Interviewer: What surface does this antibody Fv cover on its target, a DUF5611 domain-containing protein from Thermoplasmatales?

Designer: An exposed loop, the neighboring strands and one face of a helix. The structures are modelled, and every effect on binding is a prediction of how well the interface holds, not a measurement.

Interviewer: The target is: MVRDYPVKRNFKTDLETLLSKCRTYDPEANARDGHIFMSVPGLKRIEIYAEGKKIFVTTETDTGYREPEKTVKIYNALIEDLTGYSAKERKKMLTK

The starting Fv is: VH: EVKLVESGGGLVQPGGSLRLSCATSGFTFSNYHMAWVRQPPGKALEWLAFIRNSGNGYTTDYSASVKGRFTISRDNSQSILYLQMNTLRAEDSATYYCARLLTSVNKESYWGQGTLVTVSA VL: QVLMTQTPLSLPVSLGDQASISCRSSQSLQFLEFDDFLEWYLQKPGQSPKLLIYKAINRASGVPDRFSGSGSGTDFTLKISRVEAEDLGVYYCFQTLYPESTFGGGTKLEIK

Predicted starting complex, target first:
Amino acid sequence: MVRDYPVKRNFKTDLETLLSKCRTYDPEANARDGHIFMSVPGLKRIEIYAEGKKIFVTTETDTGYREPEKTVKIYNALIEDLTGYSAKERKKMLTK
Amino acid sequence: EVKLVESGGGLVQPGGSLRLSCATSGFTFSNYHMAWVRQPPGKALEWLAFIRNSGNGYTTDYSASVKGRFTISRDNSQSILYLQMNTLRAEDSATYYCARLLTSVNKESYWGQGTLVTVSA
Amino acid sequence: QVLMTQTPLSLPVSLGDQASISCRSSQSLQFLEFDDFLEWYLQKPGQSPKLLIYKAINRASGVPDRFSGSGSGTDFTLKISRVEAEDLGVYYCFQTLYPESTFGGGTKLEIK
């Protein structure tokens, strides 16, 4: 399932900027055909691309890891670094 | 065709030991997390233990009800899952199932037919 | 340990009725805002359990579309739109998000 996240006005969405940020979480993060591929503990595969002022993210869960609070913390930090919005701010955008 | 066949159940006295086996075929065994689940007669299913796949280093977790008494293990060369049961109690009397757990890419769960363990004086 | 509570314990129905089974977990089963690690199983009399629903809402292979899962977080529901004789048995919810996996206590679907 692909999820989309809005990006703050002052945040850049070019591939080099996104990839540089992703590499602080996975030094082996790489890009192919405009999409970033990476992993973190608990997520075997994360695929990220930008279109306009949104990023699009697909994940594959590592079902054996089973430390969900640790994975969620890492994932939320990653998305905040890419978009400028915290998980709490993103939740507020969906409710009203 | 995926097959899971449990064996090794039987009658055992309290305090005794028993080793269950689950012979597997039809899939690449080392790629899957495997579990043991039991069901006392007329009662609910109870998860007991699982052992992770090769990508997760074959590590294990146990329910509190059996931790310290039961050991899950796997022979990846023969595709056999084991459950070593020590210090058996009357409340361990149940049908024991082995199961192949879901992965992120495989959306099917497979269970054996079960093997009956009866702990009675 | 995550406690899984199913209601009702017994659900008598007539064939063709709609049936609804509830499962509540003591901790959220939601992962990354879009996956709930909740499975539904059916155990027919004398048989091993069979998977019906995975990730709370997705039907397993070969499962009829009269079965549907819903809910998120801590509250989950399995619905059967028109009960058939082959649907009778005991239904279990099961979580796999945490190191200790846990089953609910079961719901027996039986004829009135």

Numbering is sequential along each chain, and residues without VH or VL belong to the target. What does VH Asn56→Arg + VL Phe31→Met do?

Designer: The pair ranks worse. VH Arg56 turns a hydrogen bond with Asp62 into a salt bridge, but VL Met31 gives up Leu43 and Thr61, and VH His33 loses Thr63. Neither mutation can be blamed alone, and the starting design remains the parent.

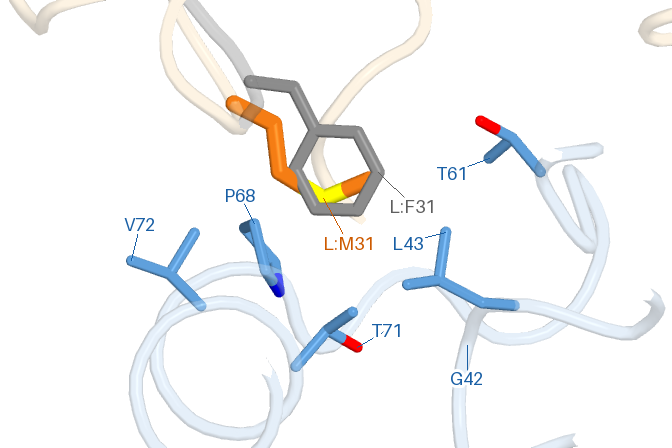
VL Phe31→Met near Leu43, Thr61, Pro68, Thr71 and Val72, with the old side chain gray, the new one orange and target residues blue. Throughout, dashed lines are the polar contacts of just the one model drawn; the text goes by what most predictions agree on, which may be fewer bonds.

Interviewer: And VH Arg52→Ser?

Designer: It ranks about the same, so the parent stays. In CDR-H2, arginine hydrogen-bonds to the Gly64 backbone, while serine only grazes that residue. A new salt bridge from VH Asp61 to Arg66 may offset this and some lost VL contacts.

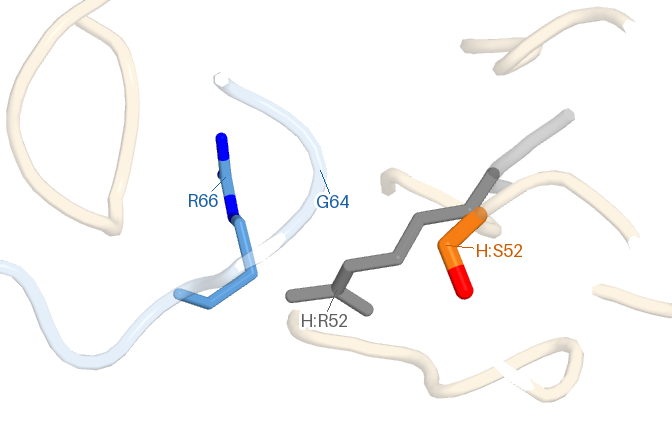
VH Arg52→Ser near Gly64 and Arg66.

Interviewer: What about VL Ser101→Glu?

Designer: It is a far poorer predicted binder. This CDR-L3 serine hydrogen-bonds to Arg66, and glutamate might seem a natural partner, yet no reliable complex emerges. Perhaps the site lacks room for a larger, charged group.

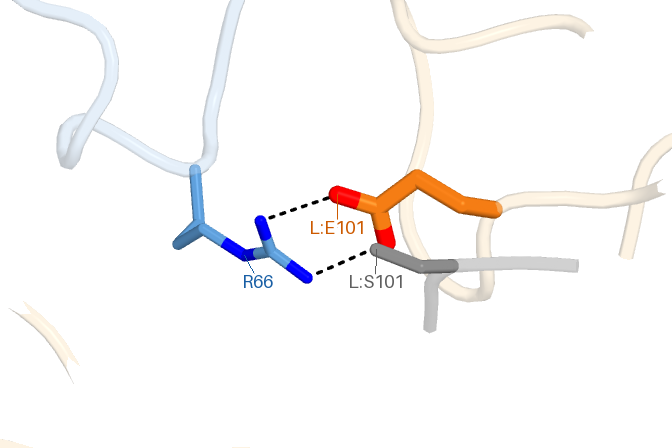
VL Ser101→Glu beside Arg66.

Interviewer: How does VH Arg52→His fare?

Designer: Far worse in the ranking, with no dependable binding geometry. Since serine is tolerated, losing arginine's bond to Gly64 seems an insufficient explanation. A rigid ring may fit poorly against this loop.

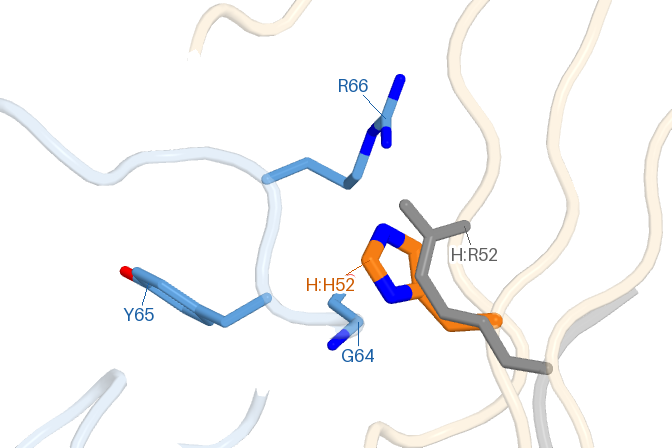
VH Arg52→His near Gly64, Tyr65 and Arg66.

Interviewer: Next is VH Asn56→Arg + VH Ser104→His.

Designer: That is computed to be strongly unfavorable. In the parent, VH Asn56 bonds to Asp62, and VH Ser104 in CDR-H3 skims Glu60, Thr61 and Thr63. Both grow bulkier, but the variant cannot be placed with confidence, leaving the cause unresolved.

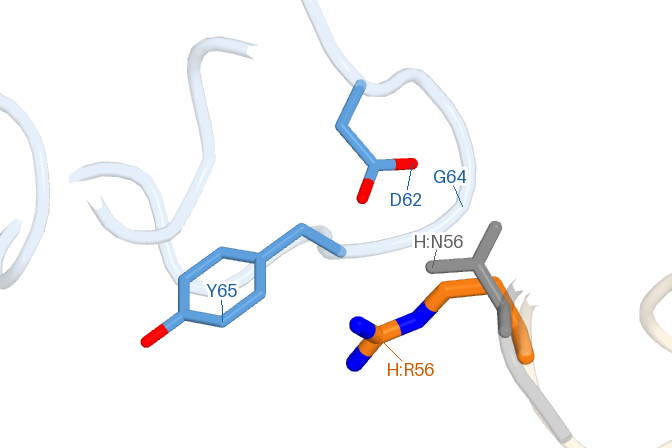
VH Asn56→Arg near Asp62, Gly64 and Tyr65.

Interviewer: What happens with VL Pro99→Lys?

Designer: It ranks better and becomes the parent. Proline rests against Arg66. Lysine keeps that contact and extends to Glu67, forming a salt bridge. Its length and positive charge plausibly suit this acidic spot on the loop.

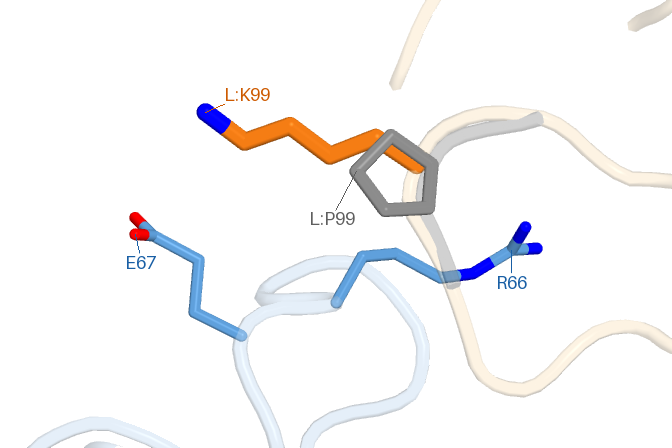
VL Pro99→Lys beside Arg66 and Glu67.

Interviewer: And VL Phe31→Trp + VL Leu97→Ile?

Designer: Together they rank far worse. VL Trp31 adds a hydrogen bond to Thr61 but loses Val72, while VL Ile97 still meets Pro68. VH Ser104 also shifts from Glu60 to Thr61. The larger ring may crowd the helix, though the isoleucine's branching could matter too.

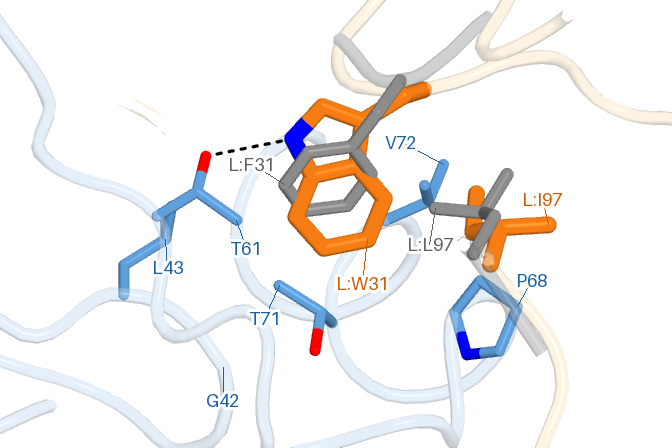
VL Phe31→Trp + VL Leu97→Ile around Leu43, Thr61, Pro68, Thr71 and Val72.

Interviewer: What does VH His33→Lys do?

Designer: The prediction is strongly unfavorable. This CDR-H1 histidine hydrogen-bonds to Thr63 and the Gly64 backbone. With lysine, no trustworthy arrangement appears, suggesting that a flexible, charged chain cannot reproduce the ring's bonding geometry.

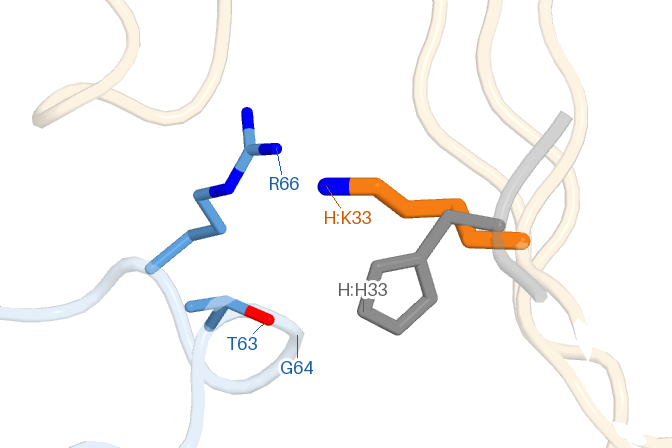
VH His33→Lys near Thr63, Gly64 and Arg66, with the variant laid onto the parent's pose.

Interviewer: How about VL Glu33→Pro + VL Phe34→Gly?

Designer: This gives a better predicted binder, and both mutations carry forward. VL Glu33 has no consistent partner in the parent, whereas proline's backbone hydrogen-bonds to Arg3. Glycine surrenders most of the phenylalanine's contact with Met1 and Arg3, but VL Leu32 now touches Arg3 and VL Asp35 forms a salt bridge with it. The pair seems to reshape CDR-L1 around that arginine.

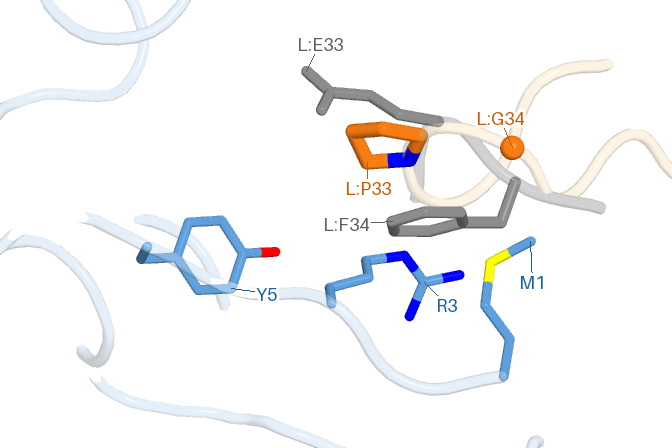
VL Glu33→Pro + VL Phe34→Gly near Met1, Arg3 and Tyr5.

Interviewer: Then VL Tyr98→Ile?

Designer: It ranks far below the parent. Tyrosine lies against Pro68 while its backbone bonds to Arg66, and isoleucine yields no convincing complex. Aromatic rings often stack well on proline, and this one may also position the backbone.

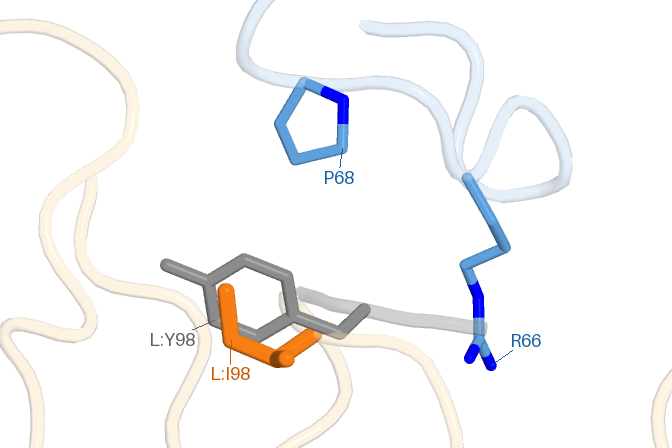
VL Tyr98→Ile beside Arg66 and Pro68.

Interviewer: And its neighbor, VL Leu97→Phe?

Designer: That is a much poorer predicted binder. Either side chain reaches Pro68, but with phenylalanine, VL Phe31 loses Pro68 and VL Leu32 loses Leu43. The ring probably disturbs the adjacent CDR-L1.

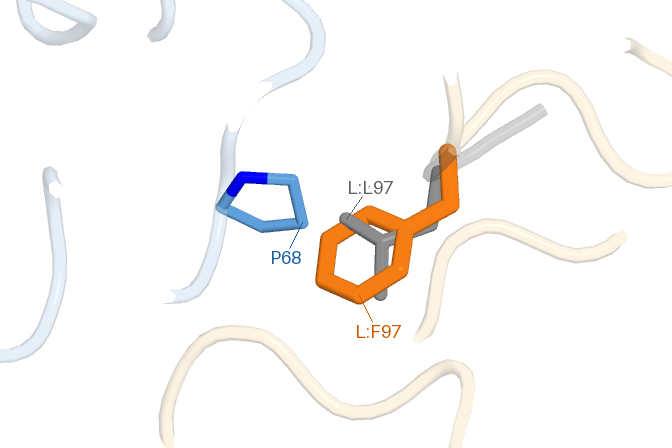
VL Leu97→Phe beside Pro68.

Interviewer: What comes of VL Tyr98→His + VL Ser101→Asp?

Designer: The combination is computed to be highly unfavorable. VL Asp101 gains a salt bridge with Arg66, but VL His98 loses Pro68 and its backbone bond to Arg66, and VL Thr96 loses its backbone bond there too. The charge pair apparently cannot replace that network, though the mutations' effects cannot be separated.

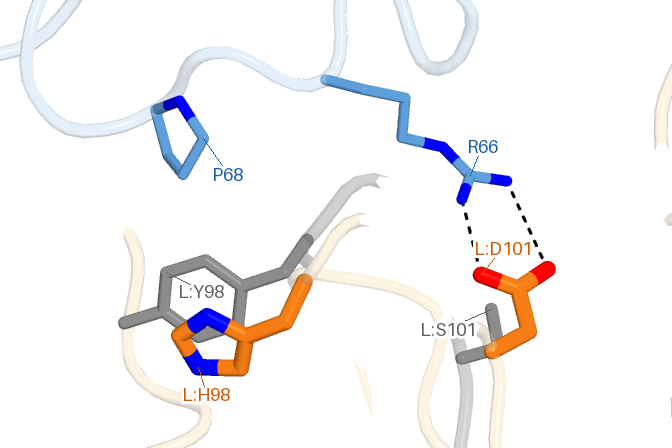
VL Tyr98→His + VL Ser101→Asp near Arg66 and Pro68.

Interviewer: What about VL Phe31→Leu?

Designer: It ranks better and is the new parent. Leucine keeps Thr61, Pro68 and Thr71 but relinquishes Leu43 and Val72, and VL Lys99 loses its salt bridge to Glu67. These contacts do not explain the gain. A compact, branched side chain may simply settle more easily here.

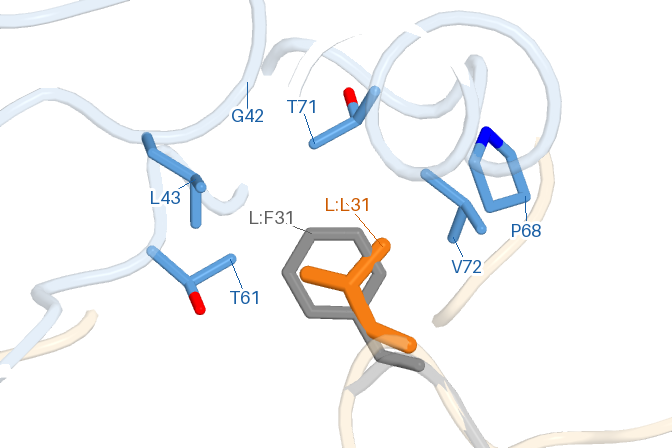
VL Phe31→Leu near Leu43, Thr61, Pro68, Thr71 and Val72.

Interviewer: And VH Leu102→Phe?

Designer: This round ranks worse. Both side chains only brush Thr63, but VH His33 loses its hydrogen bond there, and contact with Gly64 passes from VH Arg52 and VH Asn56 to VH His33 and VH Phe50. The added bulk may nudge the target loop out of position.

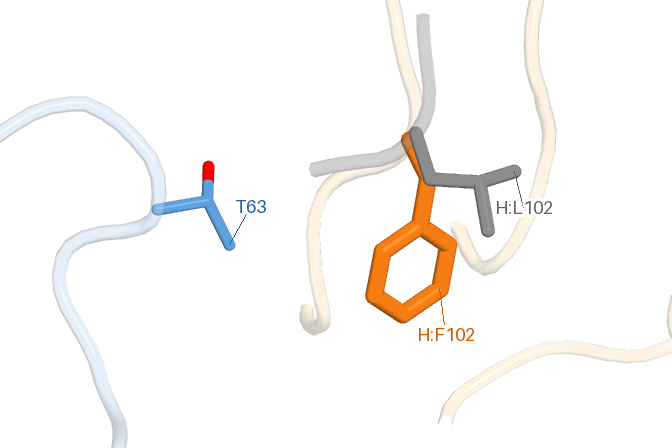
VH Leu102→Phe beside Thr63.

Interviewer: How does VH Arg52→Pro + VL Gly34→Glu do?

Designer: It is a far poorer predicted binder. VL Glu34 gains contact with Met1, but VH Pro52 lets go of Gly64. The bonds from VH His33 to Thr63 and VH Asn56 to Asp62 vanish, although VH Tyr58 picks up Asp62. Proline may distort CDR-H2, but losing the glycine's flexibility could contribute.

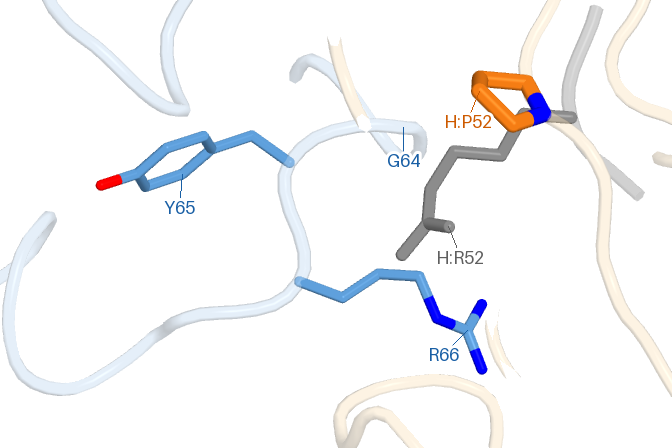
VH Arg52→Pro near Gly64, Tyr65 and Arg66.

Interviewer: Which design comes out best overall?

Designer: The one carrying VL Phe31→Leu + VL Glu33→Pro + VL Phe34→Gly + VL Pro99→Lys. It ranks far better than the start, with a confidently predicted interface.

Its sequence is: VH: EVKLVESGGGLVQPGGSLRLSCATSGFTFSNYHMAWVRQPPGKALEWLAFIRNSGNGYTTDYSASVKGRFTISRDNSQSILYLQMNTLRAEDSATYYCARLLTSVNKESYWGQGTLVTVSA VL: QVLMTQTPLSLPVSLGDQASISCRSSQSLQLLPGDDFLEWYLQKPGQSPKLLIYKAINRASGVPDRFSGSGSGTDFTLKISRVEAEDLGVYYCFQTLYKESTFGGGTKLEIK

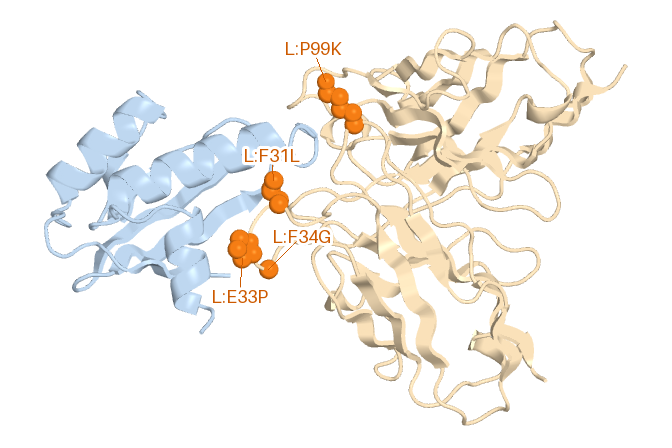
The final complex, with the target pale blue, the binder pale orange and side chains differing from the start as orange spheres.

Interviewer: So what does this target want from a binder?

Designer: The predictions favor a close polar fit to the loop from Asp62 to Glu67. VH His33 bonds to Thr63, VH Asn56 to Asp62 and VH Arg52 to Gly64, though serine is tolerated at VH position 52. Arg66 is held by little VL Ser101 and the backbones of VL Thr96 and VL Tyr98, with the long VL Lys99 against Glu67.

Around Pro68 and its helix, they favor tyrosine at VL position 98 and leucine at VL positions 31, 32 and 97. At Arg3, they favor VL Pro33 and VL Gly34 together, with VL Asp35 supplying the charge.

They disfavor larger rings at VL position 97 or VH position 102, histidine at VH position 52, lysine at VH position 33, and an acid at VL position 101, however inviting a salt bridge to Arg66 looks.